# Reshaping a nanobody against a Cronobacter DUF2750 protein

The target is a DUF2750 domain-containing protein from Cronobacter dublinensis: MNISNQEIDVMFKKNAKERYIYFVKKIADWECVWALGDDSGYITTEDDDGKLSLPLWPAKEYAQKCAINEWKNLAVKEISLDELLDDFLPTLIEDDVDVVAF

The starting binder is a nanobody: EVQLVESGGGLVQAGGSLRLFCAASGFTVGTSSMAWLRQAPGKRREWVALINRGGNIKYADSVKDRFTISRDNAKNTVSLQMNSLKPEDTAIYFCARGTRMFYSLWGQGTQVTVSS

Folding the sequences together gives this model.
Amino acid sequence: MNISNQEIDVMFKKNAKERYIYFVKKIADWECVWALGDDSGYITTEDDDGKLSLPLWPAKEYAQKCAINEWKNLAVKEISLDELLDDFLPTLIEDDVDVVAF
Amino acid sequence: EVQLVESGGGLVQAGGSLRLFCAASGFTVGTSSMAWLRQAPGKRREWVALINRGGNIKYADSVKDRFTISRDNAKNTVSLQMNSLKPEDTAIYFCARGTRMFYSLWGQGTQVTVSS
Repeated sequence: MNISNQEIDVMFKKNAKERYIYFVKKIADWECVWALGDDSGYITTEDDDGKLSLPLWPAKEYAQKCAINEWKNLAVKEISLDELLDDFLPTLIEDDVDVVAF
Repeated sequence: EVQLVESGGGLVQAGGSLRLFCAASGFTVGTSSMAWLRQAPGKRREWVALINRGGNIKYADSVKDRFTISRDNAKNTVSLQMNSLKPEDTAIYFCARGTRMFYSLWGQGTQVTVSS
């Protein structure tokens, strides 16, 4: 699967609603999502209230573009849709961790 | 600016106890999910204990009833009381902001060595 730099640039400029619609369509078609992490787990962000959010990307290329700064040494990790639904979501709910689309 | 610093590690005989401390700066531990993980030689880092934002506590089965995680909001620290230590508890112990496999910040780690 290849996504052009032009498509990547266009999608990062869209508003949050448009990116969410694109995200849902892509993961339904491709049956996977992408995250950043290492052998110990997955990187999250924390908001001002202490709530963690797991960033997910609809394609590898989007996640690679975000592996910068403090995240530059993290690996891009594929999560199948089955893993997301069966393993990740129950754990995320139990641990009170949100999901955010790129 | 945002940091976690572990301390309290050392050498202890099997059956003994140690207390680890994790000092946080740049954020408030009282409103964050905080965890302890460990990495034994040649193994992957594994989750040990969690205290979530609401104060609910979870432990890995291997340390349940022997380890106790706690949080001191006044000192902005998290601690791990480790009792009945075994040689297999030998590892570098890391404090993290996060949960069992979802994390946002790591400390540098502190070594715990349990001799037989």

The target's site includes a strand around Y42 and T44, an acidic stretch from E46 to D49, and a helical face carrying D87, F88, T91, L92, E94 and D95. The binder's CDR3 loop pairs with that strand through backbone hydrogen bonds.

Every structure and binding change here is a computational prediction, not an observation. Numbering runs sequentially along each chain, without an antibody scheme. Swaps are always in the binder, and "the parent" is the best design so far.

## 1. K58Y and S104T

Binder K58, in CDR2, forms a salt bridge with target E94, while S104, in CDR3, grazes target I43, T44, E46 and L52. Are K58Y and S104T likely to strengthen binding?

No, they are predicted to weaken it greatly. The mutant has no reliable pose, so losing the salt bridge is only a possible cause.

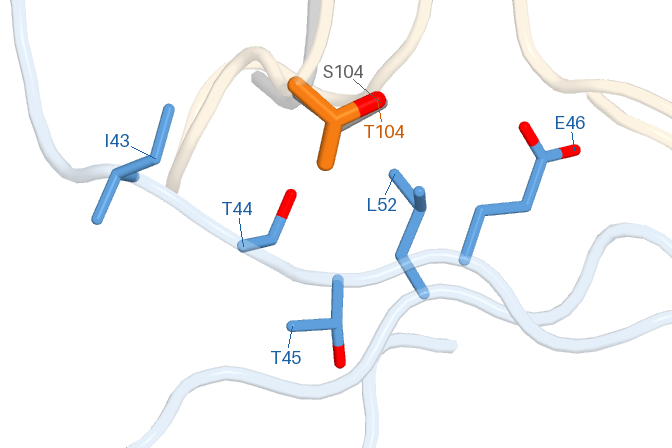
S104T laid onto the parent's pose, with the old side chain gray, the new one orange, and target I43, T44, E46 and L52 blue. Each close-up shows one of several predicted models, with close polar atoms joined by dashes; some don't hold up in repeat predictions, and the text doesn't count them.

## 2. R97S and F102N

In CDR3, R97 pairs with target E46, and F102 nestles among target Y42, T44, L54, F88, T91, L92 and V97. What should we expect from R97S with F102N?

Much poorer predicted binding, with no trustworthy pose. Removing a charge pair and offering a polar amide to a greasy pocket could each hurt.

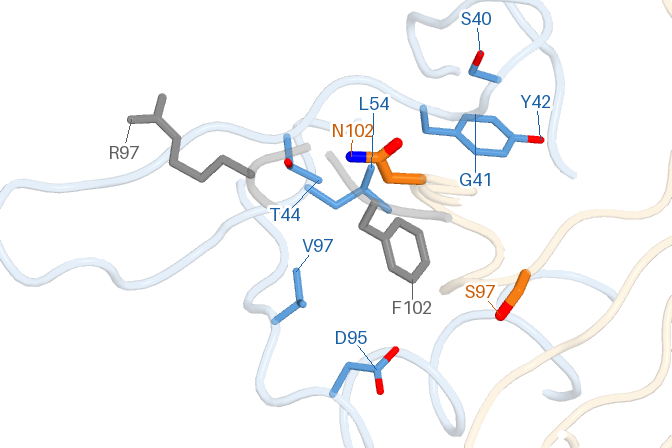
F102N and R97S, with target Y42, T44, L54 and V97.

## 3. T31K and M101R

T31, in CDR1, brushes target E46, D49 and G50. M101, in CDR3, rests against target F88 and T91. If we make T31K and M101R, do we lose affinity?

No, we are predicted to gain it, and this mutant becomes the parent. R101 keeps the backbone bond to target Y42 and the F88 contact, and adds a salt bridge to D87. K31 skims target D48, D49 and G50. Both positive charges plausibly suit this acidic surface, though their contributions cannot be separated.

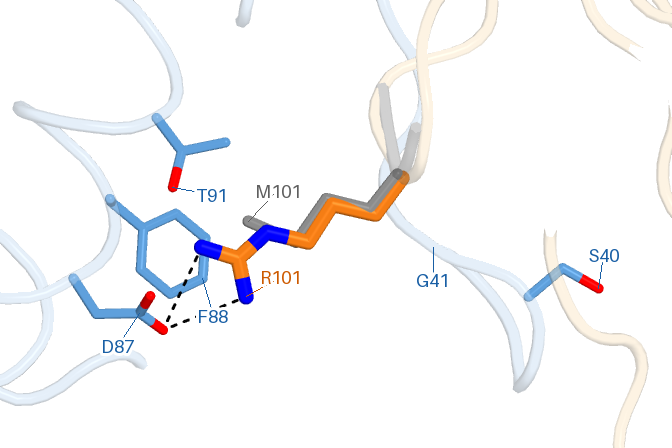
M101R, with target D87, F88 and T91.

## 4. R97Y, R100E and Y103A

In CDR3, R97 pairs with target E46, and R100 with target E94 and D95. Binder Y103 lies along target S40 to I43 and hydrogen-bonds to D38. Is weaker binding expected from R97Y, R100E and Y103A?

Yes, weaker binding is predicted. Y97 leans on target E46 and L52, E100 only grazes target S40, and A103 keeps just its backbone bonds. The lost salt bridges and ring contacts may all contribute.

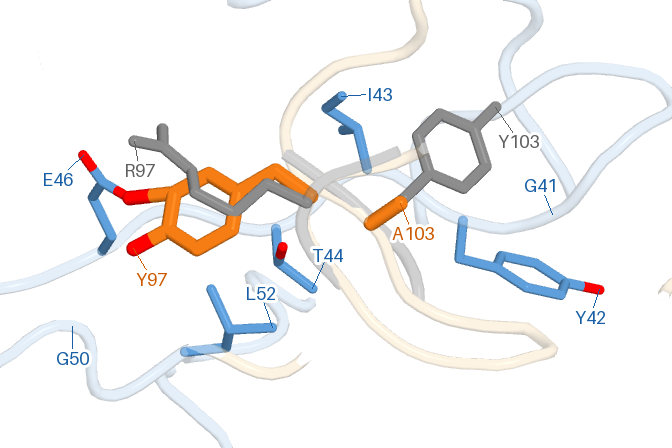
Y103A and R97Y, with target Y42, T44, E46 and L52.

## 5. Y103H

Besides its ring contacts, binder Y103 bonds through its backbone to target Y42 and T44. Does Y103H loosen the binder's hold?

No, the modelled hold becomes firmer, and H103 is carried forward. It keeps those bonds and touches target S40, but gives up the bond to D38. Binder R101 gains a hydrogen bond to target T91 and F102 gains contact with target T44, while R100 loses its salt bridges. Perhaps the smaller ring lets the loop settle better.

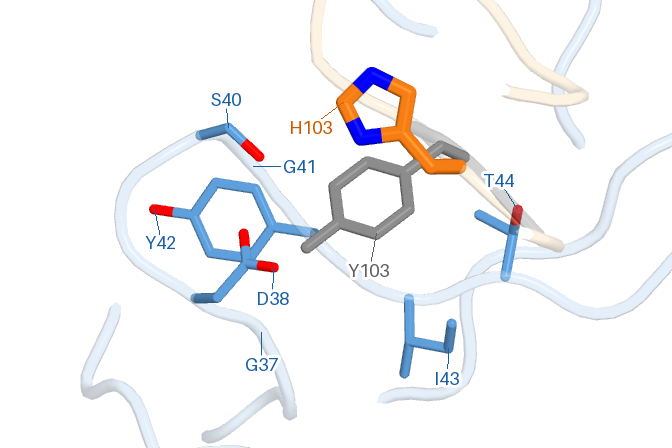
Y103H, with target D38, S40, Y42 and T44.

## 6. F27L and R53S

F27, in CDR1, has no lasting target contact. R53, in CDR2, bonds to the backbone of target D49 and G50 and pairs with D96. With F27L and R53S, does the binder hold on as well as before?

No, its predicted hold is far weaker. Neither new residue engages the target steadily. Losing the arginine's network is the likelier cause, although L27 could disturb its own loop.

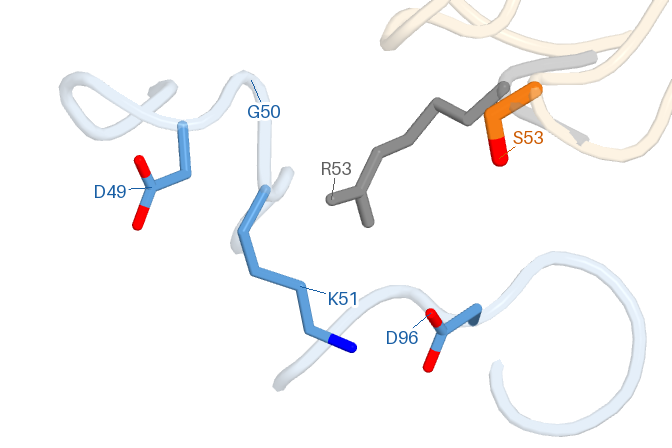
R53S, with target D49, G50, K51 and D96.

## 7. K31S, S33H and H103Y

In CDR1, K31 skims the target's acidic stretch and S33 has no steady partner. Binder H103 touches target S40. Are K31S, S33H and H103Y likely to strengthen binding?

No, they are expected to weaken it. H33 reaches target L52, but S31 carries no charge and Y103 keeps only backbone bonds. Undoing the favorable histidine swap may explain part of the loss.

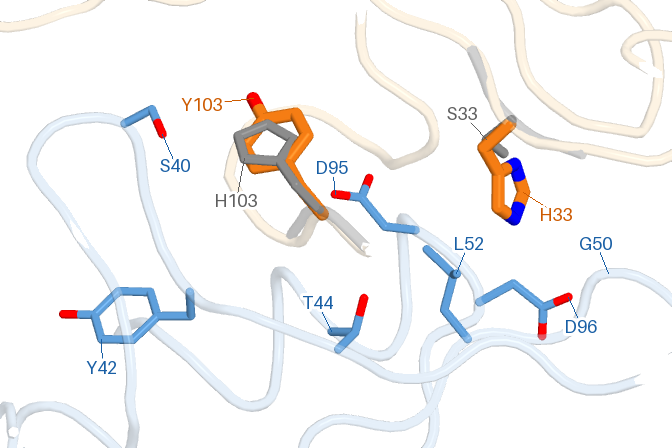
H103Y and S33H, with target S40, Y42, T44 and L52.

## 8. H103I

Binder H103 sits against target S40, beside the paired strand. What is the expected outcome of H103I?

Diminished binding is predicted. I103 preserves the backbone bonds, but neither it nor binder W106 rests on target S40, and F102 loses target T44. A branched, nonpolar side chain seems to fit this edge less well than histidine.

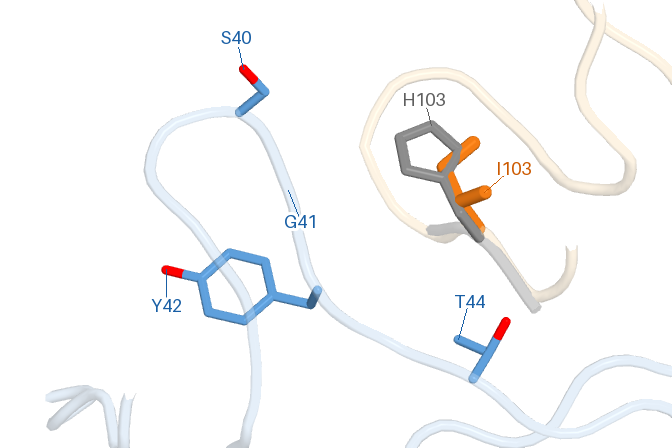
H103I, with target S40, G41, Y42 and T44.

## 9. S32T

S32, in CDR1, hydrogen-bonds to target E46. If we make S32T, do we lose affinity?

Yes, predicted affinity falls. T32 instead touches target G50 and bonds to its backbone, while binder F102 loses target T44. The extra methyl group may steer the hydroxyl away from a better partner.

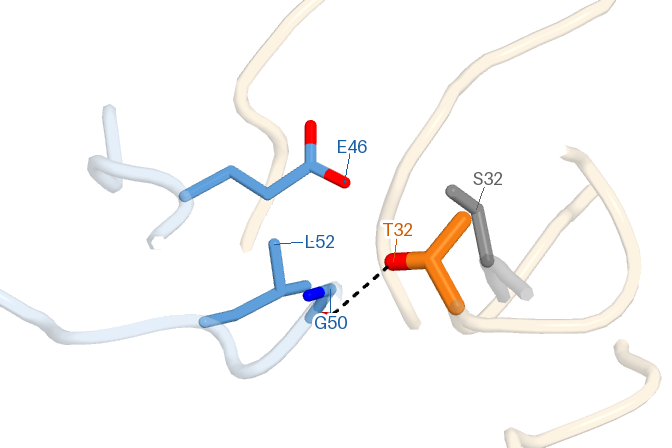
S32T, with target E46, G50 and L52.

## 10. R101K and H103Y

Binder R101 links target D87 and T91, and H103 meets target S40. Is weaker binding expected from R101K with H103Y?

Yes, that is the prediction. K101 keeps the salt bridge but touches target T91 without a hydrogen bond. Y103 bonds to target D38 and lies along the strand. Lysine's more limited hydrogen bonding may matter, but the tyrosine alone could account for the result.

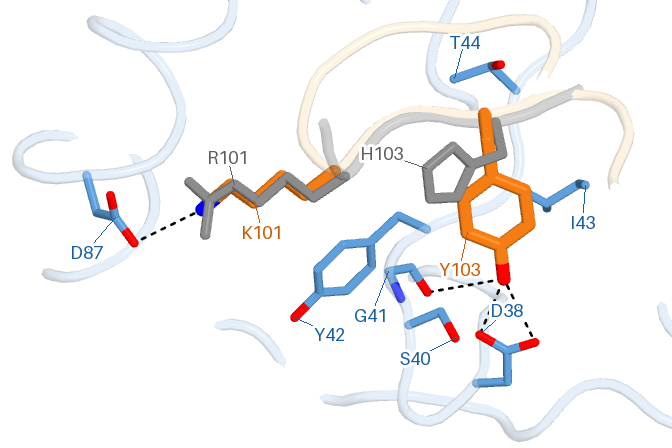
H103Y and R101K, with target D38, Y42, T44 and D87.

## 11. K31S and R100Y

Binder K31 lightly touches target D48 to G50, and R100 now only brushes target S40 and D95. Do K31S and R100Y reduce the hold?

Yes, the computed hold drops sharply. S31 stays marginal, and Y100 settles against target T91. These contacts hardly explain so large a loss, though removing positive charge near an acidic target might.

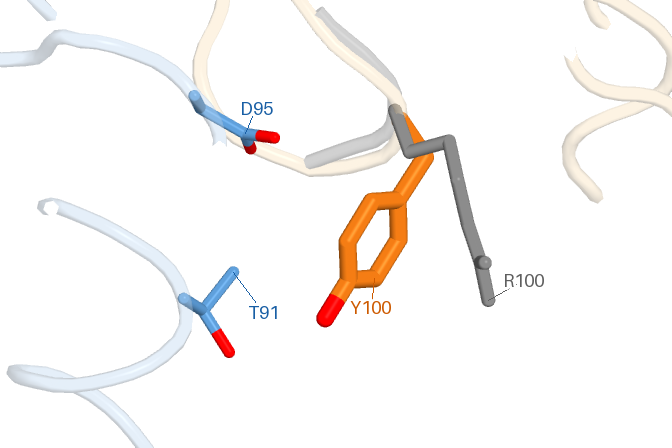
R100Y, with target T91 and D95.

## 12. K58Y and H103Y

Binder K58 pairs with target E94, and H103 rests on target S40. Does the mutant with K58Y and H103Y hold on as well as the parent?

No, it is predicted to hold less well. Y58 finds no steady partner, while Y103 keeps the histidine's contacts. Either swap could be responsible. Notice that binder R100 regains its salt bridges without rescuing the mutant.

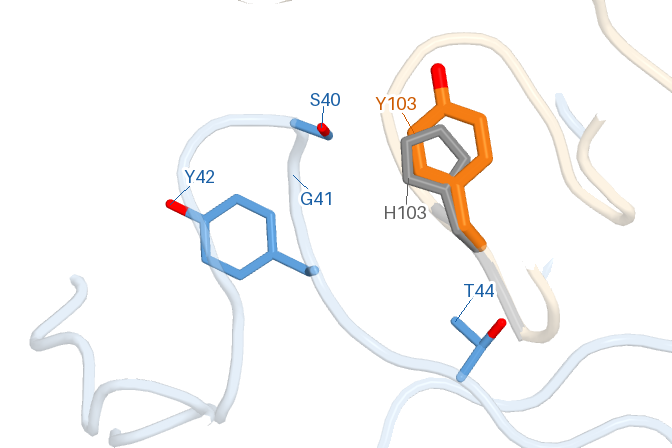
H103Y, with target S40, G41, Y42 and T44.

## 13. F27N, R97K and F102G

Binder F27 has no stable contact, R97 pairs with target E46, and F102 fills the hydrophobic pocket. Are F27N, R97K and F102G likely to strengthen binding?

No, they are predicted to weaken it severely. N27 remains unengaged and K97 keeps the salt bridge, but G102 merely grazes target Y42 and T44. The emptied pocket is the leading suspect, though this mutant does not isolate it.

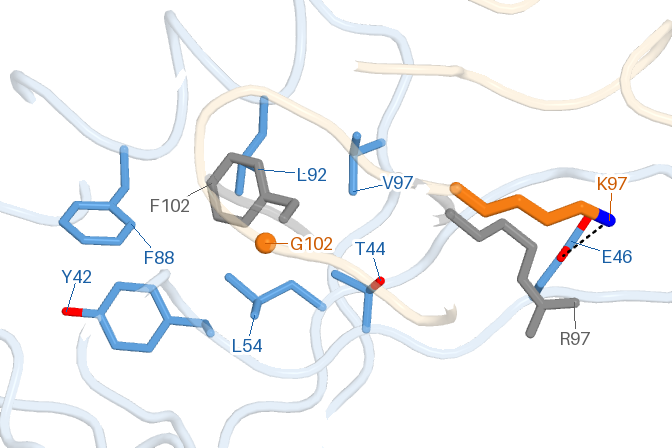
F102G and R97K, with target Y42, E46, L54, F88 and L92.

## 14. S32G, R53Y and R97K

Binder S32 and R97 both engage target E46, while R53 ties into target D49, G50 and D96. What should we expect from S32G, R53Y and R97K?

Much weaker binding is predicted. No dependable pose emerges, so we can only suspect that too many polar links are disturbed at once.

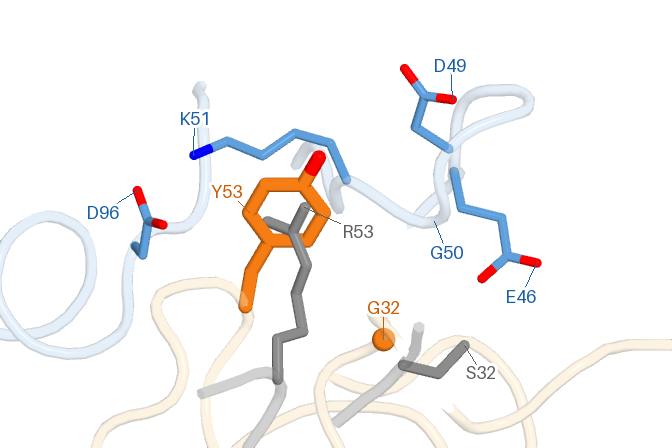
R53Y and S32G, with target E46, D49, G50 and D96.

## 15. F27R, G54D and R100E

Binder F27 and CDR2's G54 lack steady contacts, and R100 skims target S40 and D95. If we make F27R, G54D and R100E, do we lose affinity?

No, predicted affinity rises, and all three swaps enter the parent. R27 lies against target E46, bonds to the backbone of D47 and forms a salt bridge with D48. Binder K31 now pairs with target D49, and S104 bonds to target E46. D54 and E100 make little or no contact, so the gain plausibly comes from CDR1, although no swap is tested alone.

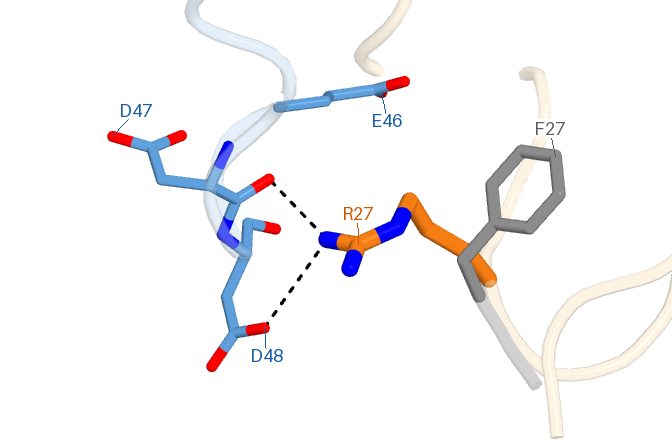
F27R, with target E46, D47 and D48.

## 16. R27H and F102M

Binder R27 grips target E46 to D48, and F102 occupies the pocket. Is weaker binding expected from R27H with F102M?

Yes, far weaker binding is predicted. H27 only brushes target E46, and binder K31 loses its salt bridge. M102 stays in the pocket but misses target T91 and V97. Poorer charge pairing and looser filling may both count.

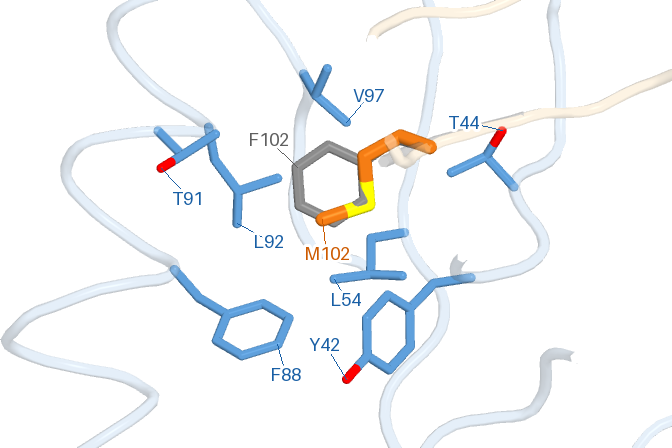
F102M, with target Y42, L54, F88, T91, L92 and V97.

## 17. R27F and R101Y

Binder R27 pairs with target D48, and R101 engages target D87 and T91. With R27F and R101Y, does the binder hold on as well as before?

No, the modelled hold is weaker. F27 just grazes target E46, Y101 keeps only its backbone bond to target Y42, and K31 loses its salt bridge. Aromatic rings apparently cannot replace these charge pairs.

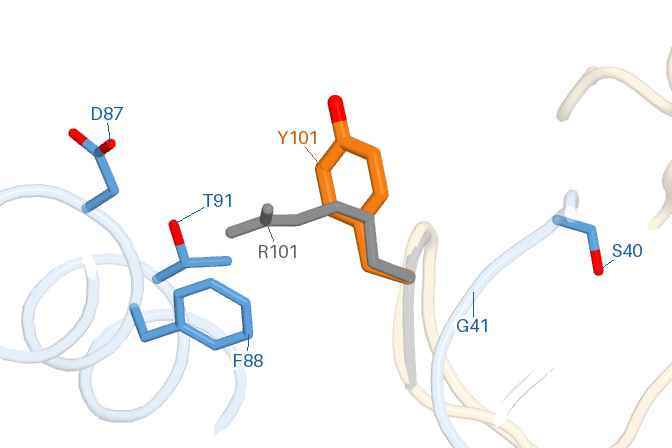
R101Y, with target D87, F88 and T91.

## What this target wants

The best design is mutant 15, which carries F27R, T31K, G54D, R100E, M101R and Y103H and is predicted to bind far better than the start: EVQLVESGGGLVQAGGSLRLFCAASGRTVGKSSMAWLRQAPGKRREWVALINRDGNIKYADSVKDRFTISRDNAKNTVSLQMNSLKPEDTAIYFCARGTERFHSLWGQGTQVTVSS

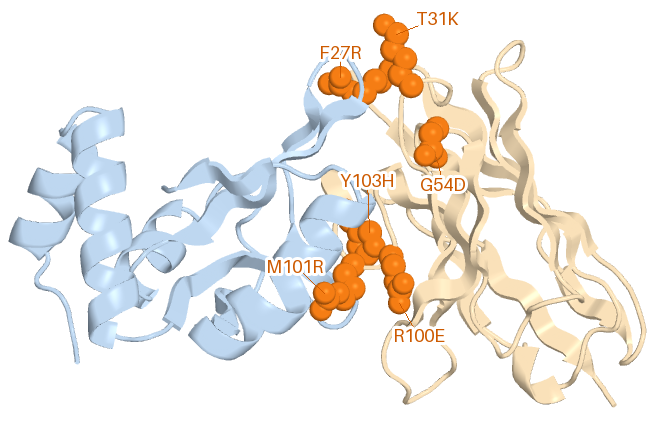
The final complex, with the target pale blue, the binder pale orange and the changed side chains as orange spheres.

The predictions favor a CDR3 that pairs its backbone with target Y42 and T44 and fills the neighboring hydrophobic pocket with F102. At binder position 103 they prefer histidine to tyrosine or isoleucine, and at 32 serine to threonine. Those last two preferences rest on single swaps, while the others are inferred from combinations.

Around that core, they favor positive side chains that reach particular acids: binder R27, K31, R53, K58, R97 and R101 meet target D48, D49, D96, E94, E46 and D87, respectively. Placement seems to matter more than net charge, since the best design tolerates D54 and E100 at the margins. The predictions argue against shrinking F102, trading the paired basic residues for aromatic or small polar ones, and assuming that added contacts mean a better design.